# Nanobody edits at the surface of a Methanoculleus response regulator

## The starting design

The starting design is a 112-residue nanobody (VHH) modelled against a response regulator from an unclassified Methanoculleus, or possibly one domain of that protein. All structures and binding effects described here are computed, and none is measured.

Target sequence: MTEVPCQRIMVVDDDVFILEVMKELFEPEGIEVVAVESGDACIAELKKGFRGVVLMDIMMPRKDGWETIKEMLDLDLMEGNVVAMLTAKDVPDGELEYIKEHVIDYITKPFEADEIVTVVKGYLDYLA

Starting nanobody, numbered sequentially and not by an antibody scheme: EVQLVESGGGLVQAGGSLRLSCVASGIALSDFGMAWYRQPPGNERDWVATINPLFTTYADSVKGRFTVSRDNAKNTLYLQMNSLEPEDTATYYCWDRIYDIWGQGTLVTVSS

Predicted starting complex, target first:
């Protein structure tokens, strides 16, 4: 039985265009991209055993990125994962100190391709 | 009320060095989400470096020549630029993504 490669990212964004862009940036680099359209789908993939770098959008319908991270914490799904947010603008209020401590970086949309690829590879190396 | 102020730019000959400073006021310098960017004359803004508590990443064009560091007691982020080339000529900005604030920039001119 072949071992699964360690270099995986999950992209959590309801904008399908962003999901396609991420695949185009990372798959040629040999990095598997798990693209999901919601926080609930993100939680489902984590429960199935996904571990890696999670790129999380903040603005999503029904459950935003910060609510999704809070759920990851409540369900003890953070271990083995690194979370970076895909925007820096809607940083949460009263849980800022607690939830912020579990986010490693903020990456602005639209993405600087060089930055996001280089930074994410660094996070993947950190996890290895 | 939150400000970032860059300084340390100037004219330097190729091969020279400069150290840029980014002083935060109104808040403590953020532990993550800090970056250096630059805008060459007449061009779009380019990424230079991203720093967080775990490590720093650099654009390929500056890797090995530029180093980011911080001094929390002075609430300051630094960019040490060595082996400067004319292509490094730009206005350099620091950016705090958490508060979405940029400094006003400091001009670096590298002459042949």
């Amino acid at each position: 039985m072949t071992e699964v490669p360690c270099q995986r990212i999950m992209v959590v964004d309801d904008d399908v265009f962003i999901l396609e862009v991420m695949k185009e940036l990372f798959e040629p680099e040999g990095i598997e991209v798990v693209a999901v359209e919601s926080g609930d789908a993100c939680i489902a993939e984590l429960k199935k055993g996904f571990r890696g770098v999670v790129l999380m959008d903040i603005m999503m319908p029904r459950k935003d990125g910060w609510e999704t991270i809070k759920e990851m914490l409540d369900l003890d799904l953070m271990e083995g994962n690194v979370v970076a947010m895909l925007t820096a603008k809607d940083v949460p209020d009263g849980e800022l100190e607690y939830i912020k401590e579990h986010v490693i970086d903020y990456i602005t949309k639209p993405f600087e391709a060089d930055e996001i690829v280089t930074v994410v590879k660094g996070y993947l190396d950190y996890l290895a | 009320e939150v400000q970032l102020v860059e300084s340390g730019g100037g004219l330097v000959q190729a091969g020279g060095s400069l150290r840029l400073s980014c002083v935060a006021s109104g808040i403590a310098l953020s532990d993550f989400g800090m970056a250096w960017y630059r805008q060459p004359p007449g061009n779009e803004r380019d990424w230079v470096a991203t720093i967080n508590p775990l490590f720093t990443t650099y654009a390929d064009s500056v890797k090995g020549r530029f180093t980011v560091s911080r001094d929390n007691a002075k609430n300051t982020l630094y960019l040490q630029m060595n082996s400067l080339e004319p292509e490094d000529t730009a206005t350099y900005y620091c950016w705090d993504r958490i508060y979405d604030i940029w400094g006003q920039g400091t001009l670096v001119t590298v002459s042949s």

The binder's CDR2 lies along a helical surface of the target that includes V119, G122, Y123 and Y126. Binder framework residues Y37 and W47 meet the target's acidic patch of E112, D114 and E115. CDR1 and CDR3 both reach Y106 in a target loop, and CDR3 also extends to the target's K89. Each candidate carries one edit to the best design so far, initially the starting design.

## Polar contacts at Y123 and E115

The first candidate changes N to D at position 52 in CDR2, where the asparagine hydrogen-bonds to the target's Y123. Predicted affinity falls sharply, and the edit is dropped. No reliable bound structure emerges. Aspartate keeps the size but cannot donate a hydrogen bond, and its charge may be unwelcome near the target's D105.

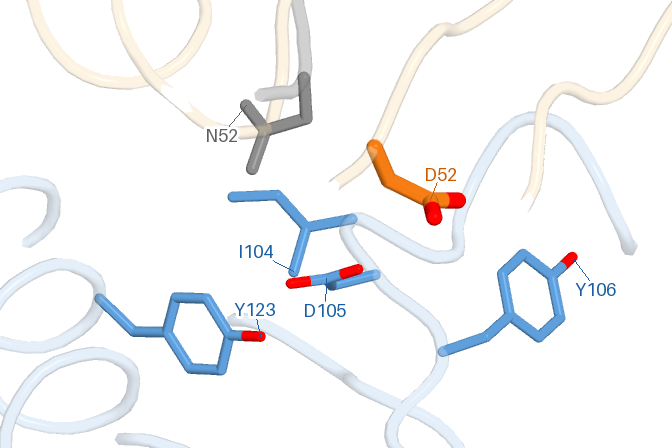
N to D at binder position 52 near target I104, D105, Y106 and Y123, with the old side chain gray, the new one orange and target residues blue. Each close-up shows one of several predicted models, with close polar atoms joined by dashes; the text counts only contacts that most of the models share.

The next edit is R to I at position 97 in CDR3, replacing an arginine that forms a salt bridge with the target's E115. The calculation strongly disfavors it and yields no dependable placement. A short hydrocarbon side chain probably leaves that acid without its charged partner.

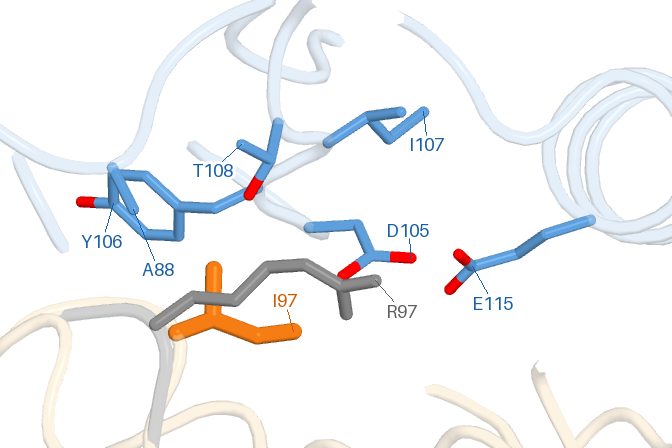
R to I at position 97, laid onto the earlier design's pose, with target A88, D105, Y106, I107, T108 and E115.

## Around the target's loop and helix

In CDR1, G to Y at position 33 puts a ring on a residue that only grazes the target's D105. This candidate is predicted to bind far more weakly and has no well-defined docking. The glycine may sit where there is little room for a side chain.

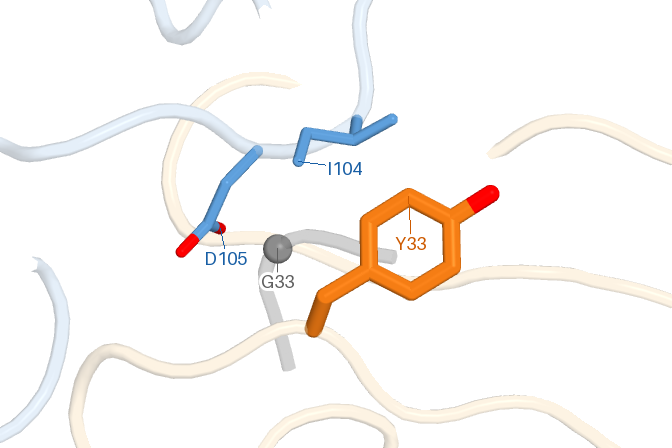
G to Y at position 33, with target I104 and D105.

F to Y at position 55 in CDR2 adds a hydroxyl to a ring resting on the target's G122 and Y123. The candidate underperforms badly in silico, and its position on the target is uncertain. The longer, more polar side chain may fit poorly against the helix.

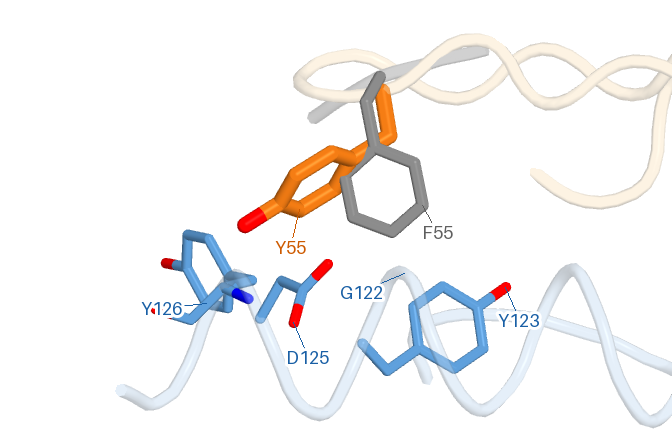
F to Y at position 55, laid onto the earlier design's pose, with target G122, Y123, D125 and Y126.

Another candidate changes G to R at position 33, again beside the target's D105. The edit is expected to hurt greatly, and no convincing complex forms. Arginine could in principle pair with the acid, so the result points to crowding or a need for glycine's backbone flexibility.

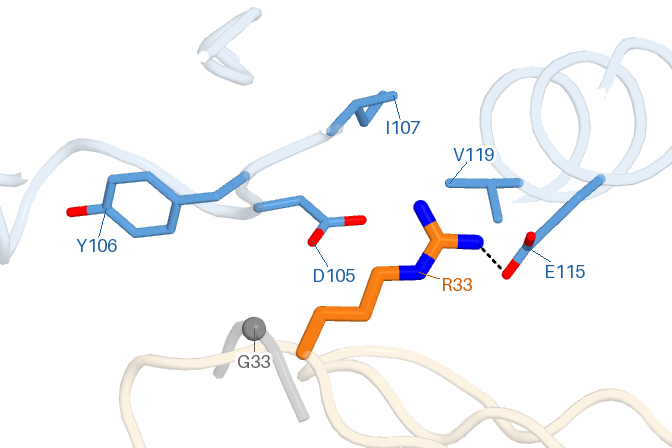
G to R at position 33, with target D105, Y106, I107, E115 and V119.

R to L at position 97 offers a differently branched hydrocarbon in place of the salt bridge to the target's E115. Predicted binding is much weaker, with no trustworthy orientation. Together with isoleucine, this suggests that the site needs arginine's charge, reach or both.

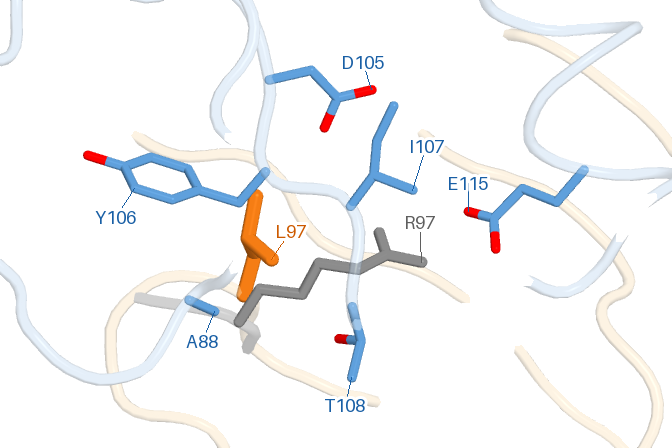
R to L at position 97, laid onto the earlier design's pose, with target A88, D105, Y106, I107, T108 and E115.

## CDR3 beside K89

The binder's D100 lies against the target's K89 and forms a salt bridge with it. Changing D to W at position 100 is heavily disfavored by the calculation. The binding mode becomes unclear, perhaps because a bulky indole cannot reproduce the fit of a short acid.

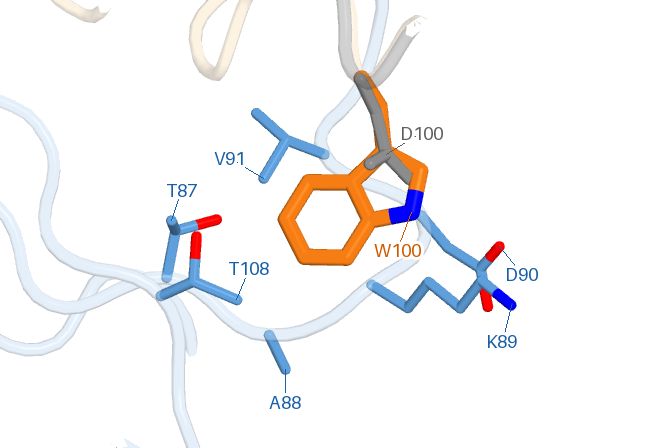
D to W at position 100, with target T87, A88, K89, D90, V91 and T108.

D to E at position 100 keeps the charge facing the target's K89 and adds one methylene. Predicted affinity drops steeply, without a settled structure. Charge alone appears insufficient, and aspartate's length or its effect on the CDR3 loop may matter.

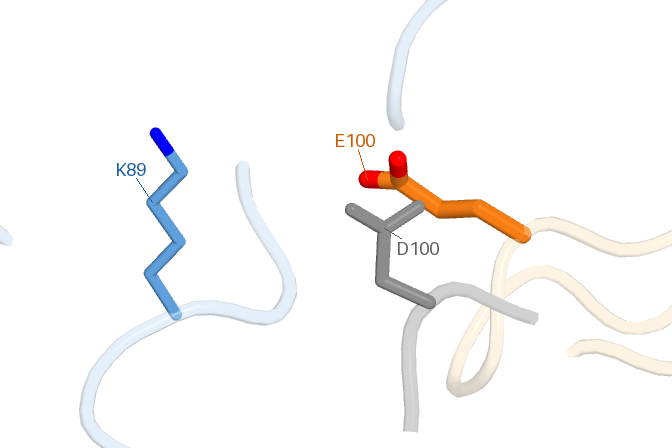
D to E at position 100, with target K89.

D to Y at position 100 presents the same target lysine with an aromatic ring and a hydroxyl. This candidate performs far worse in silico and cannot be placed reliably. Every replacement tried here is larger than aspartate, consistent with a preference for the short side chain. The starting design remains the best design so far.

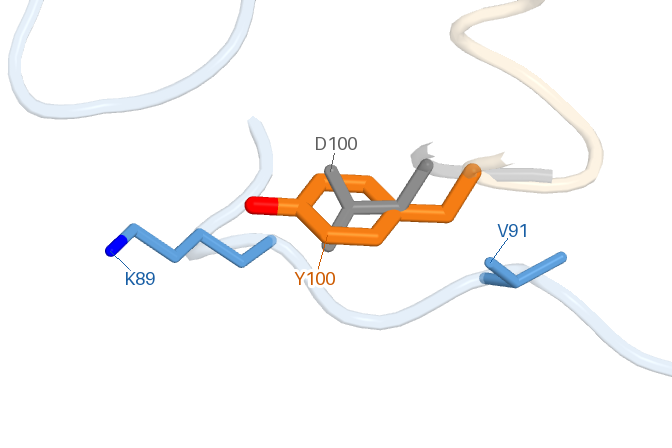
D to Y at position 100, with target K89 and V91.

## CDR1 and the V103–Y106 segment

F to Q at position 32 replaces a ring that leans on the target's Y106. The candidate is predicted to bind more tightly and becomes the best design so far. Glutamine hydrogen-bonds to the backbone of target V103 and I104 while contacting I104 and Y106. The binder's G33 backbone also gains a hydrogen bond to target D105, and its N52 now lies against that residue. A slender amide probably suits the loop's exposed backbone, which phenylalanine's ring cannot hydrogen-bond to.

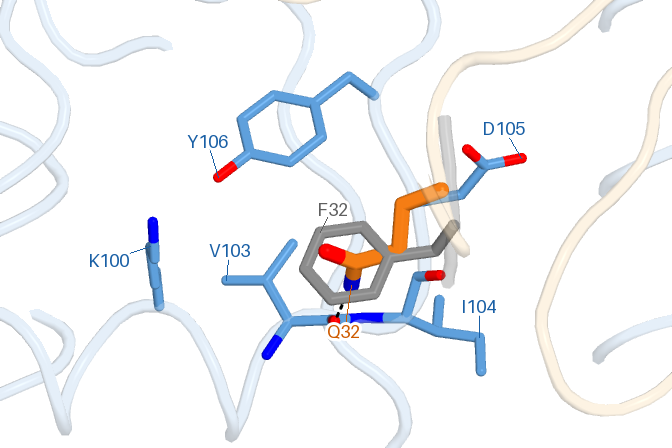
F to Q at position 32, with target K100, V103, I104, D105 and Y106.

On this new background, Q to Y at position 32 exchanges the backbone-binding amide for a phenol. Predicted affinity falls, so glutamine stays. Tyrosine only brushes target I104, D105 and Y106. The binder's G33 and N52 lose their new contacts with D105, although N52 recovers a hydrogen bond to target Y123. A rigid ring seems to keep CDR1 from settling against the loop.

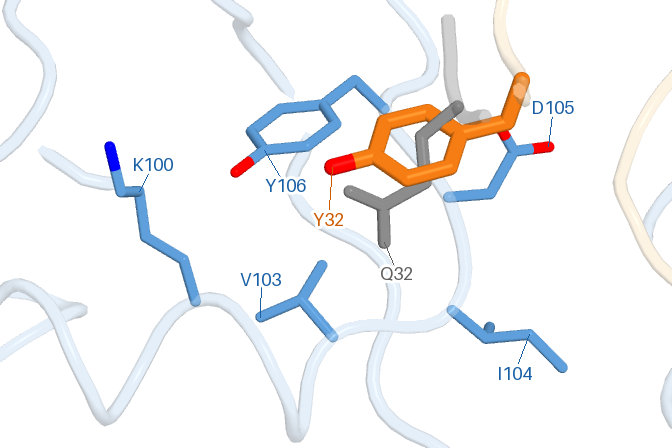
Q to Y at position 32, with target K100, V103, I104, D105 and Y106.

## Contacts spanning I104 to Y126

In CDR2, L to W at position 54 enlarges a side chain that touches the target's I104 and Y126. The calculation disfavors this by a wide margin and finds no credible arrangement. A broad, flat ring may not fit the space leucine occupies.

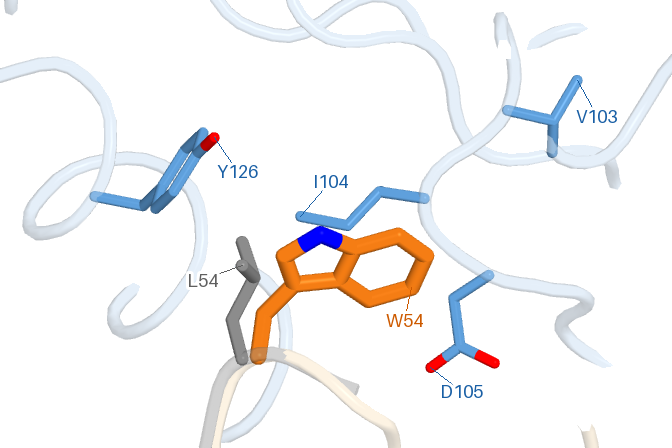
L to W at position 54, with target V103, I104, D105 and Y126.

L to H at position 54 brings a smaller, polar ring to the same two target residues. It is expected to hurt substantially, and the docking is again unresolved. Both results suggest a preference for leucine's branched, nonpolar shape.

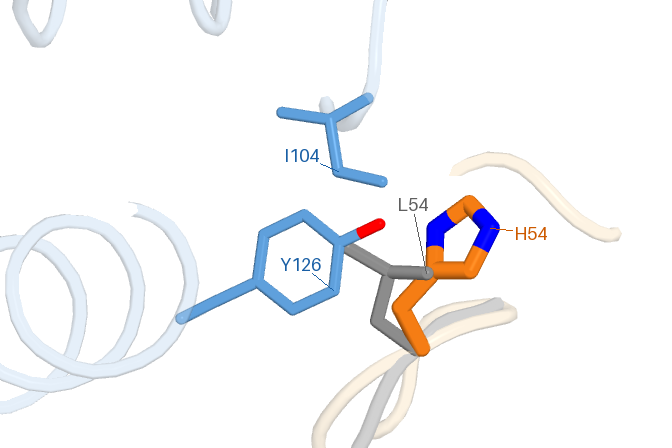
L to H at position 54, laid onto the earlier design's pose, with target I104 and Y126.

I to T at position 98 in CDR3 alters a residue packed against the target's Y106. Much weaker binding is predicted, with no dependable complex. Threonine keeps the branching but is smaller and polar, so it probably covers the aromatic ring less well.

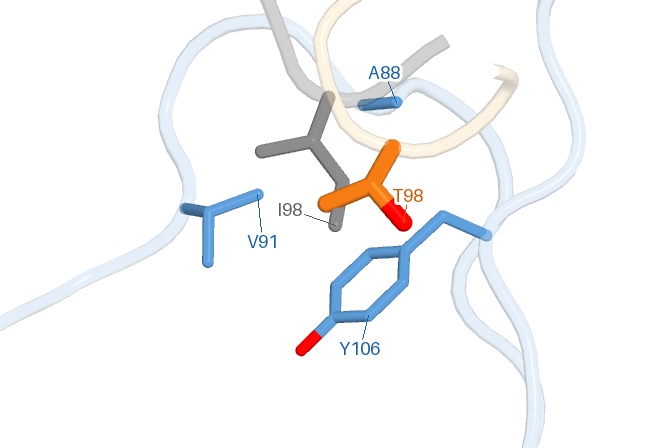
I to T at position 98, with target A88, V91 and Y106.

N to Y at position 52 replaces the asparagine that now rests on the target's D105. The candidate underperforms severely in silico and lacks a clear bound orientation. Taken with aspartate, it suggests that this site calls for a side chain both compact and neutral.

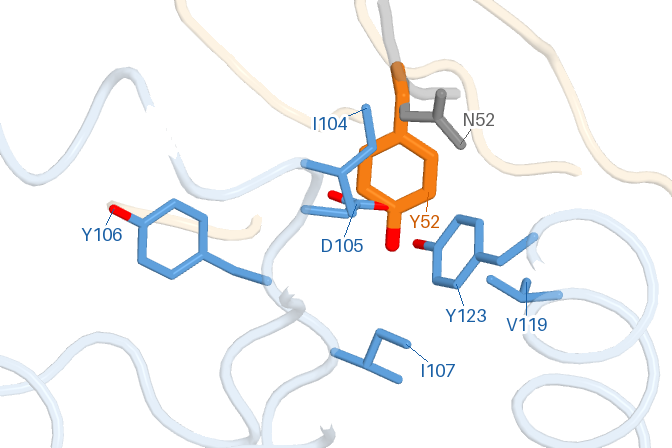
N to Y at position 52, laid onto the earlier design's pose, with target I104, D105, Y106, I107, V119 and Y123.

F to M at position 55 puts a flexible chain in place of the ring on the target's G122 and Y123. Predicted affinity rises, and the edit is kept alongside Q32. Methionine touches the same two residues. The binder's N52 now hydrogen-bonds to both D105 and Y123, and its L54 gains contact with Y123, while its R97 loses a hydrogen bond to target T108. Methionine may follow the helix more closely than phenylalanine or tyrosine, letting CDR2 settle.

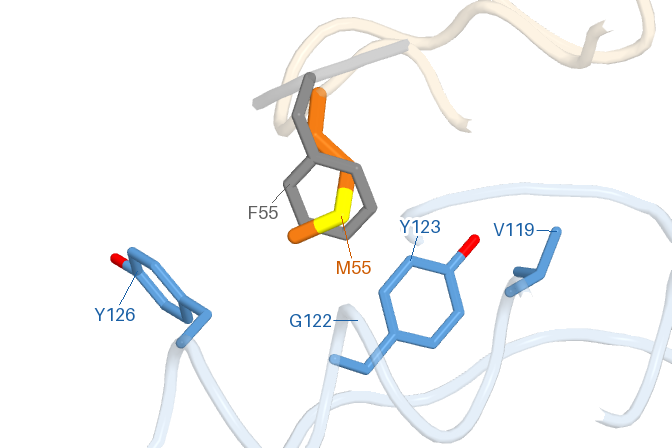
F to M at position 55, with target V119, G122, Y123 and Y126.

## The resulting design

The best design overall carries F to Q at position 32 and F to M at position 55. It is predicted to bind far more tightly than the start, with moderate confidence in the modelled interface.

Final sequence: EVQLVESGGGLVQAGGSLRLSCVASGIALSDQGMAWYRQPPGNERDWVATINPLMTTYADSVKGRFTVSRDNAKNTLYLQMNSLEPEDTATYYCWDRIYDIWGQGTLVTVSS

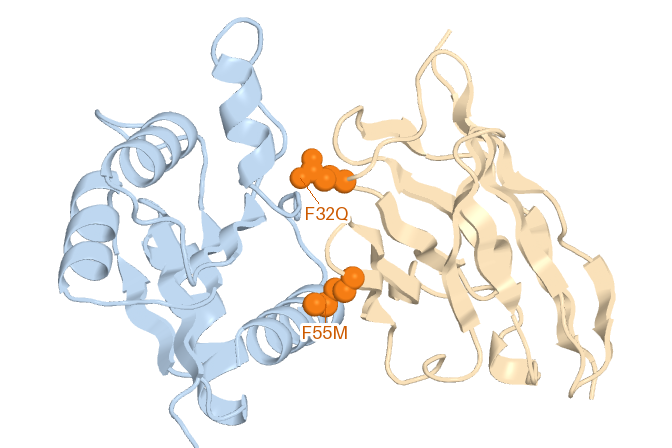
The whole final complex, with the target pale blue, the binder pale orange and the side chains that differ from the start as orange spheres.

## What this target wants from a binder

Along the target's V103–Y106 loop, the predictions favor glutamine at binder position 32 to engage the backbone, glycine at 33 and hydrophobic isoleucine at 98. A small, neutral asparagine at 52 links target D105 and Y123.

Against the helix, they favor nonpolar, nonaromatic side chains: leucine at binder position 54 and methionine at 55. Target E115 pairs with the binder's R97 and hydrogen-bonds to its Y37 and T50. Binder W47 and T57 add packing, although these two, like Y37 and T50, are untested. Aspartate is preferred at binder position 100, but its K89 contact does not appear in the final interface, so the reason remains uncertain.

The predictions argue against rings at binder positions 32, 54 and 55, bulk at 33, 52 and 100, an acid at 52, a small polar residue at 98, and trading R97 for a hydrocarbon. Most of these variants give no reliable structure, so the explanations for them remain inferences.